Tuning a minibinder against a DUF309 domain-containing protein

The binder covers a mostly helical face of a DUF309 domain-containing protein from a Planctomycetales bacterium, where aromatic and small nonpolar side chains lie among many charged ones. The 69-residue minibinder meets this surface with two helices and the loop between them.

Target sequence: MMSNIPVLLPATQMPPYSYVPGKFPHPIRDPKGHSFGTAAEKVMYLDPDKWDYCDTYLRGIDLFNHGYYWESHESWEAVWNAAGREGTVADFIKGLIKLAAASVKAREGSAIGVARHATRGDKLFGKVQAETPNLMGLSLVELREFAQHLASNAEQVVNTSDAPVARLHDYVLVPAKTNATKTV

Starting binder: MSESIRERLERIEERLEKRANYLIDEISMNRSVPADEDDEEELQEYKELKKAKEIVKEQLEIVRELLKQ

Folding the sequences together gives this model.
């Protein structure tokens, strides 16, 4: 049975490779990098209740689901800055960033790095879960289960393939409006 | 400076550049850590990454000055 990973932003091209420190040219610093000469992405405004209009948030999801973990972390960092860096929404985005960072560590071959980042991501999702069961289309129960799985299976997740992209996870982030934020 | 010494300095420069790039990437992946004061151990790790980067930066400046001679 073929797995069909949804593409939230089908008009947006994926990079030709996902950056893994030590394996590929840095996307921006290296003249051979896939985004050399481009400015850092900036998100001007984030309304968490209208997360489906935040292309940068959705691109982070598409990148993560397709194995572009470094690039996913960079997109979500722009969203994190727009969230104000503090509070439940900021903690939620930071948790997603930790999952991306754990996945980069897996591509670097660091099981310790996988477990540390995933555990810290789970902690952040736990803080968010105390406020709401769902946020920005995603379930905190599911996110915590995934983070805990990464932390517990760090050695099995490690993948140092030289392939331009290596998708690590069976879990797919599928945001849905039925998972929308509950107002407190 | 003999050719042998210059070749060794170039190898040291290369190693320091790789170290610097590694530290830059680690700091980038952890850019949100200073905003979260709940994890004292993580904050300390971040501060140590920043210190290590400054040391490598200073070492690179010295090596590059020697290579200009």
């Amino acid at each position: 049975m073929m797995s069909n990973i949804p593409v939230l932003l089908p008009a947006t091209q994926m990079p030709p490779y996902s950056y893994v420190p030590g394996k590929f040219p840095h996307p921006i610093r290296d003249p051979k990098g896939h985004s050399f000469g481009t400015a850092a992405e900036k998100v001007m405004y984030l309304d968490p209740d209208k997360w489906d209009y935040c292309d940068t948030y959705l691109r982070g999801i598409d990148l993560f689901n397709h194995g572009y973990y470094w690039e996913s972390h960079e997109s979500w960092e722009a969203v994190w800055n727009a969230a104000g860096r503090e509070g439940t929404v900021a903690d939620f985005i930071k948790g997603l960033i930790k999952l991306a960072a754990a996945s980069v560590k897996a591509r670097e071959g660091s099981a310790i790095g996988v477990a540390r980042h995933a555990t810290r991501g789970d902690k952040l999702f736990g803080k968010v879960q105390a406020e709401t069961p769902n946020l920005m289309g995603l379930s905190l129960v599911e996110l915590r289960e995934f983070a805990q799985h990464l932390a517990s299976n760090a050695e099995q997740v490690v993948n140092t393939s030289d392939a331009p992209v290596a998708r690590l996870h069976d879990y797919v982030l599928v945001p849905a409006k039925t998972n929308a934020t509950k107002t407190v | 400076m003999s050719e042998s010494i210059r070749e060794r300095l170039e190898r040291i420069e290369e190693r320091l550049e790789k170290r610097a790039n590694y530290l830059i990437d680690e700091i980038s992946m952890n850019r949100s850590v200073p905003a979260d004061e709940d994890d004292e151990e993580e904050l300390q790790e971040y501060k140590e990454l920043k210190k290590a980067k400054e040391i490598v930066k200073e070492q690179l400046e010295i090596v590059r000055e020697l290579l200009k001679q």

All structures here are predicted, and every change in binding is a computer's assessment of them, not a measurement. Each mutant is made from and compared with the baseline, the best design so far, and its substitution is kept only if it does better.

1. What does N21→Y do in the binder's first helix? It is predicted to be deleterious. Asparagine only grazes target R29, whereas tyrosine rests against it. However, binder D25 loses its contacts with target Y19 and P21 and hydrogen-bonds to target H26 instead. The ring may gain its contact at the expense of a more useful neighbor.

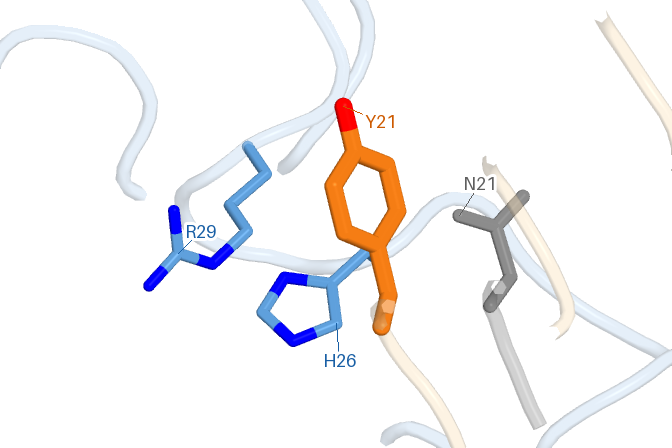
Binder substitution N21→Y, with the old side chain in gray, the new one in orange, and target H26 and R29 in blue. In every panel, a dashed line is a polar contact in that particular model; some don't hold up in repeat predictions, and the text doesn't count them.

2. How does E42→F fare in the second helix? The mutant is predicted to bind worse. Glutamate forms salt bridges with target K98 and R120. Phenylalanine lies against target R116 and R120 but cannot balance their charge, so the added packing seems a poor exchange for the ion pairs.

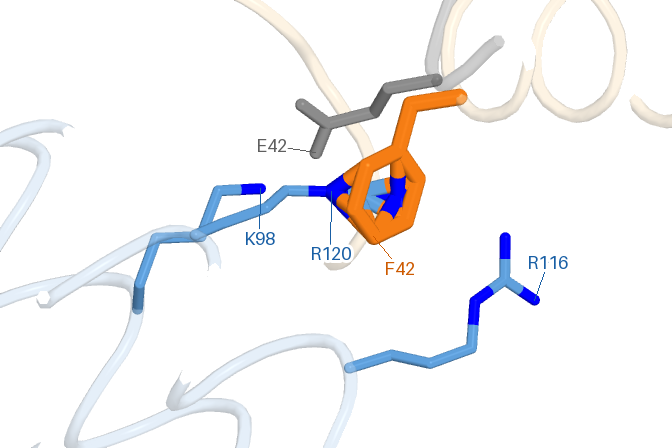
E42→F beside target K98, R116 and R120.

3. What follows from S28→H, near the end of the first helix? It is predicted to be neutral, so serine stays. Both side chains touch target W70. Histidine adds a hydrogen bond to target E74, while the backbone bond to target H73 passes from binder position 28 to M29. The site appears to have room for a larger polar group without rewarding it.

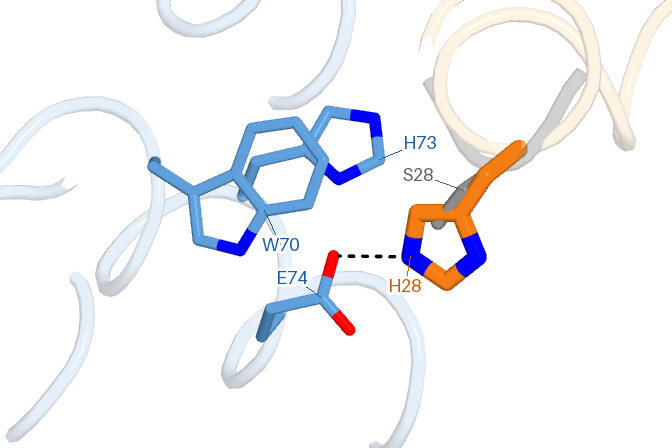
S28→H with target W70, H73 and E74.

4. What is the effect of D25→I in the first helix? This mutant is a far poorer predicted binder. Aspartate nestles against target Y19, P21 and W70, hydrogen-bonding to Y19 and forming a salt bridge with target R29. Isoleucine can make neither polar interaction, which may be why no reliable bound arrangement emerges.

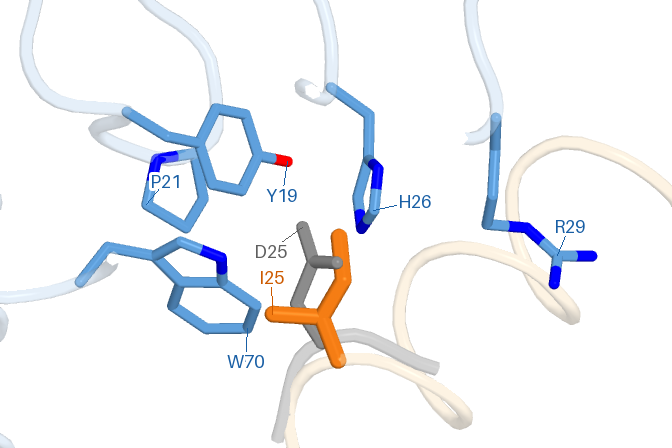
D25→I with target Y19, P21, R29 and W70.

5. How does D25→L compare with the baseline? It underperforms badly in silico, and again the binder cannot be placed with confidence. Leucine is closer to aspartate in shape, so the likelier problem in both mutants is the missing polar group, not the branching of the side chain.

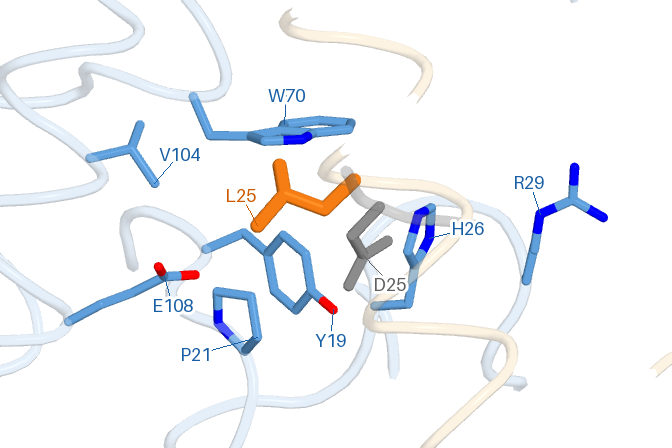
D25→L among target residues including Y19, P21, R29 and W70.

6. What happens with E41→W in the second helix? The mutant is predicted to bind worse. Glutamate pairs with target R116, while tryptophan finds no lasting partner. The salt bridge from binder D39 to target R120 also disappears, as does the contact of binder A35 with target W80. Other contacts form along the first helix, leaving the cause uncertain.

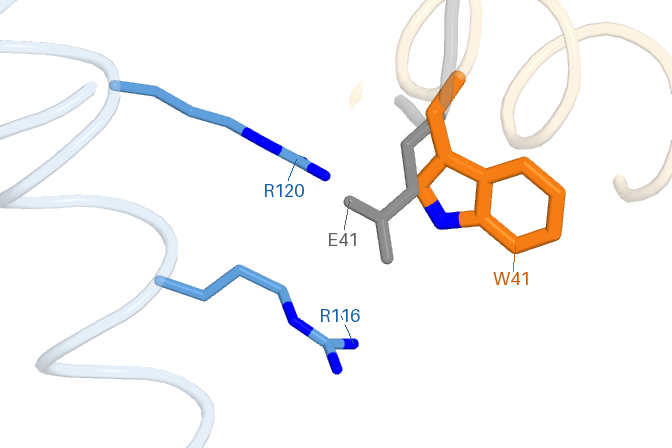
E41→W near target R116 and R120.

7. Does S28→N change anything in the first helix? The mutant performs about like the baseline in silico and is set aside. Asparagine still leans on target W70 and hydrogen-bonds to target H73, as serine did through its backbone. As with histidine, a polar replacement that preserves the W70 contact seems to be tolerated.

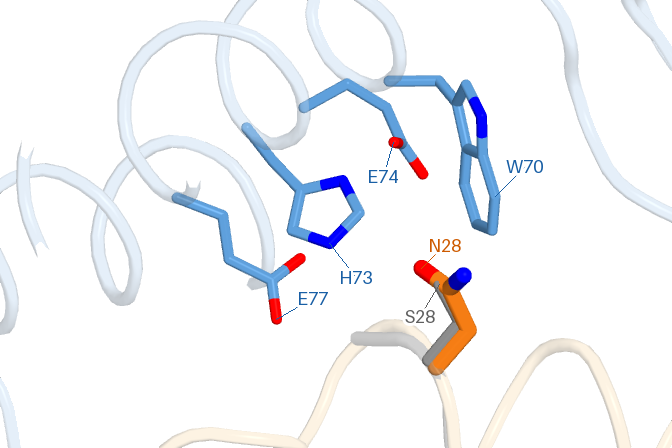
S28→N with target W70, H73, E74 and E77.

8. What comes of M29→F at the end of the first helix? It is predicted to be strongly deleterious. Methionine fits among target W70, H73, A101 and V104. Phenylalanine keeps the others but loses W70, despite gaining a backbone hydrogen bond to target K98, and binder S28 loses its bond to target H73. A broad, rigid ring probably fits this largely nonpolar pocket poorly.

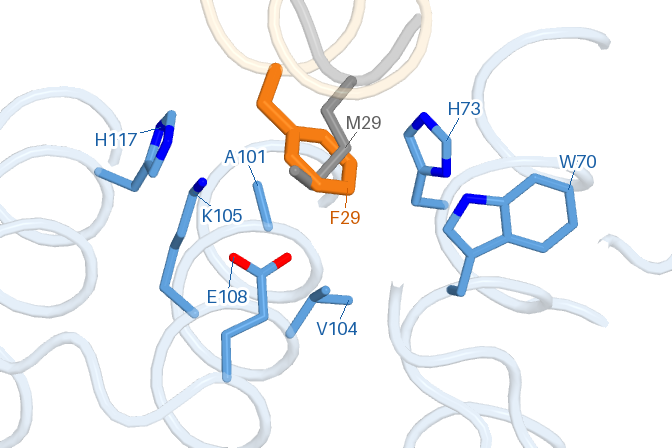
M29→F with target W70, H73, A101 and V104.

9. How does the charge reversal R31→E play out in the loop? It gives a poorer predicted binder. Arginine lies against target E77 and forms a salt bridge with it, whereas glutamate makes no persistent contact, plausibly because like charges repel. Binder V33 settles against target E77 and W80, but apparently does not make up the loss.

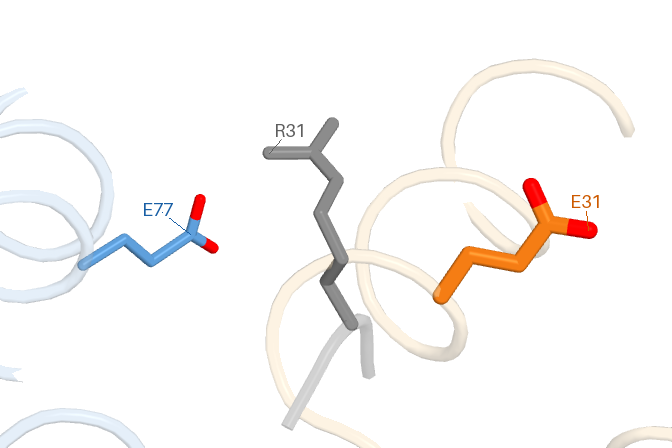
R31→E beside target E77.

10. What does M29→R do in the first helix? The mutant is predicted to bind far worse. No dependable model of the complex results, so there are no new contacts to inspect. A reasonable inference is that methionine's pocket, lined partly by target A101 and V104, cannot accommodate a large charged group.

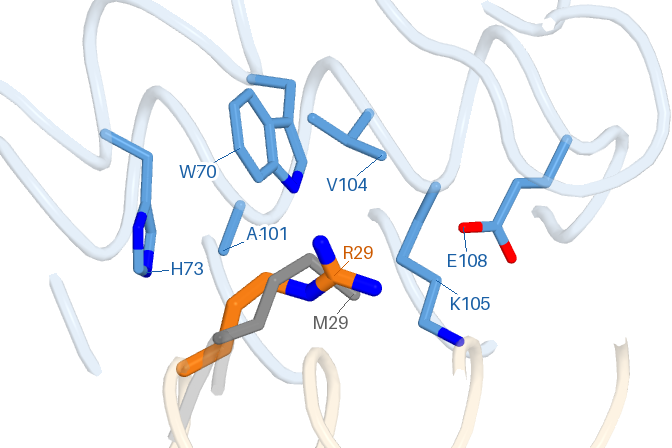
M29→R with target W70, H73, A101 and V104.

11. What is the result of E42→K in the second helix? It underperforms by a wide margin in silico. Lysine still touches target R120, but puts a positive charge beside target K98 and R120, glutamate's former partners. The binder shifts, and its D25 loses hold of target Y19 and P21. Repulsion would explain why lysine costs more here than uncharged phenylalanine.

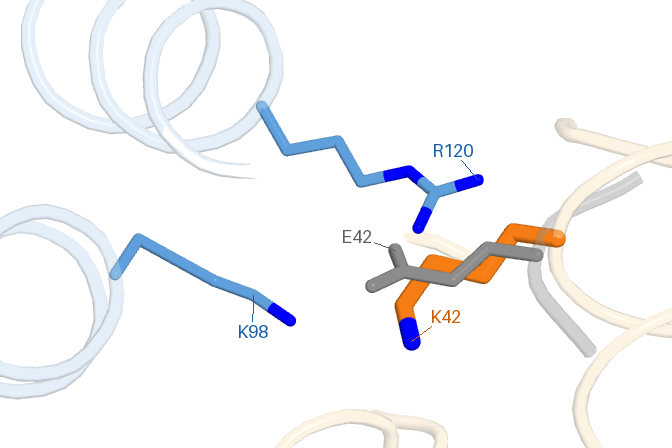
E42→K with target K98 and R120.

12. How does E41→P affect the design? This second-helix substitution is predicted to be neutral and is not kept. Like tryptophan, proline gives up the salt bridge to target R116 and makes no stable contact of its own. That bridge therefore looks dispensable, and its loss alone cannot explain the tryptophan result.

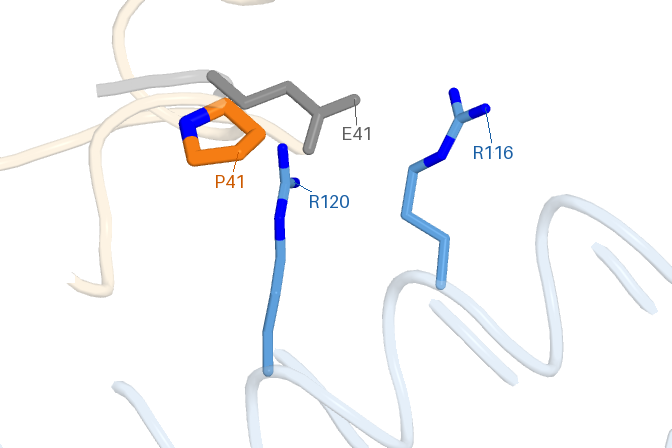
E41→P near target R116 and R120.

13. What about M29→L in the first helix? The mutant is predicted to bind better and becomes the baseline. Leucine touches the same target residues as methionine, W70, H73, A101 and V104, while the binder's loop gives up some contacts with target W80 and K94. The contacts alone do not explain the gain. Perhaps leucine, less flexible than methionine and smaller than phenylalanine or arginine, settles into the pocket at lower cost.

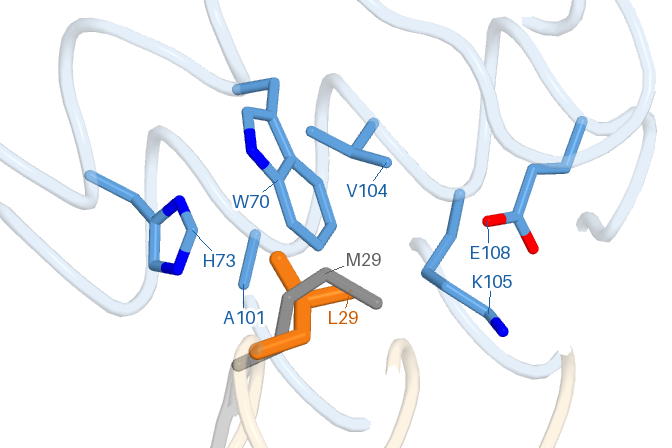
M29→L with target W70, H73, A101 and V104.

14. With L29 in place, what does S32→A do in the binder's loop? It is predicted to be beneficial and joins the baseline. Serine at this stage rests against target W80 and I97, while alanine only brushes target K94. Elsewhere, binder R31 gains contact with target W80 and binder N21 hydrogen-bonds to target R29, although binder D39 loses its salt bridge to target R120. The benefit may be indirect, with a smaller side chain letting other residues sit better.

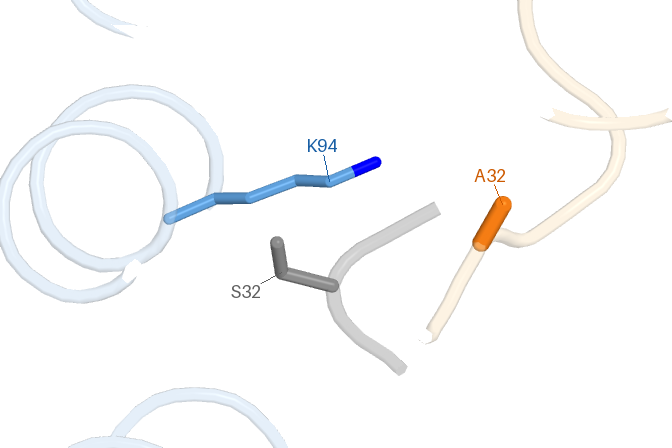
S32→A near target K94, with the old binder laid onto the new pose.

15. How does N30→I fare in the loop? The mutant underperforms the baseline in silico. Asparagine makes only glancing contact with target K98, H117 and R120. Isoleucine gains a backbone hydrogen bond to K98, but binder S28 loses its backbone bond to target H73. A branched, nonpolar residue may suit neither this turn out of the helix nor its polar surroundings.

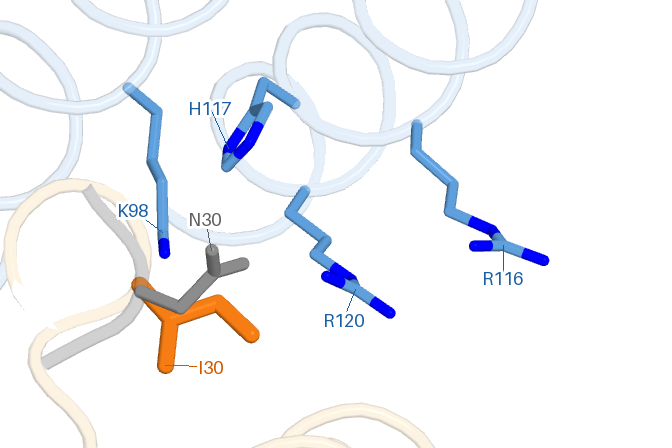
N30→I with target K98, R116, H117 and R120.

16. What does D25→S do in the first helix? It makes a poorer predicted binder. Serine keeps the hydrogen bond to target Y19 and still touches target P21 and W70, but the salt bridge to target R29 is gone. The penalty is milder than those seen earlier with isoleucine and leucine, suggesting that both hydrogen bonding and negative charge contribute.

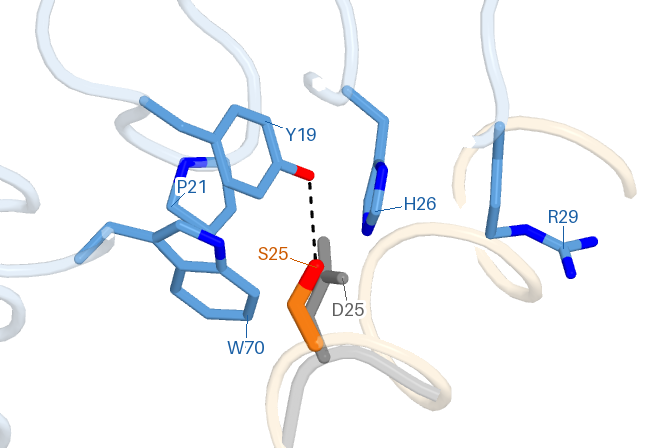
D25→S with target Y19, P21, R29 and W70.

The best design overall is M29→L + S32→A. It is predicted to bind better than the starting binder, and its interface is modelled with confidence.

Final binder: MSESIRERLERIEERLEKRANYLIDEISLNRAVPADEDDEEELQEYKELKKAKEIVKEQLEIVRELLKQ

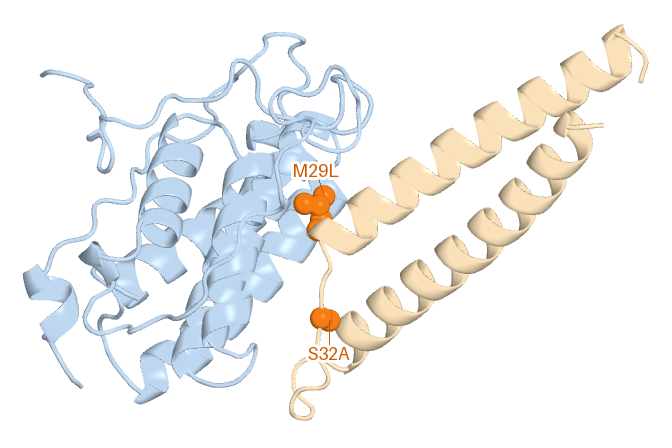
The final complex, with the target in pale blue, the binder in pale orange, and the substituted binder side chains L29 and A32 as orange spheres.

The predictions favor a binder anchored through positions 25, 29 and 42. Position 25 wants aspartate, which hydrogen-bonds to target Y19 and pairs with target R29. Position 29 wants a medium-sized aliphatic side chain against target W70, H73, A101 and V104, with leucine the best of those tried. Position 42 wants a negative charge: in the final model its glutamate pairs with target K94 and K98, while binder E45 pairs with target R116 and R120.

Around these anchors, the predictions favor arginine at binder position 31 facing target E77, alanine at 32, and the original asparagines at 21 and 30. Position 28 tolerates histidine or asparagine, and 41 tolerates proline, though not tryptophan. The changes most to be avoided are nonpolar residues at 25, a bulky ring or arginine at 29, and a positive charge at 42, followed by a negative charge at 31.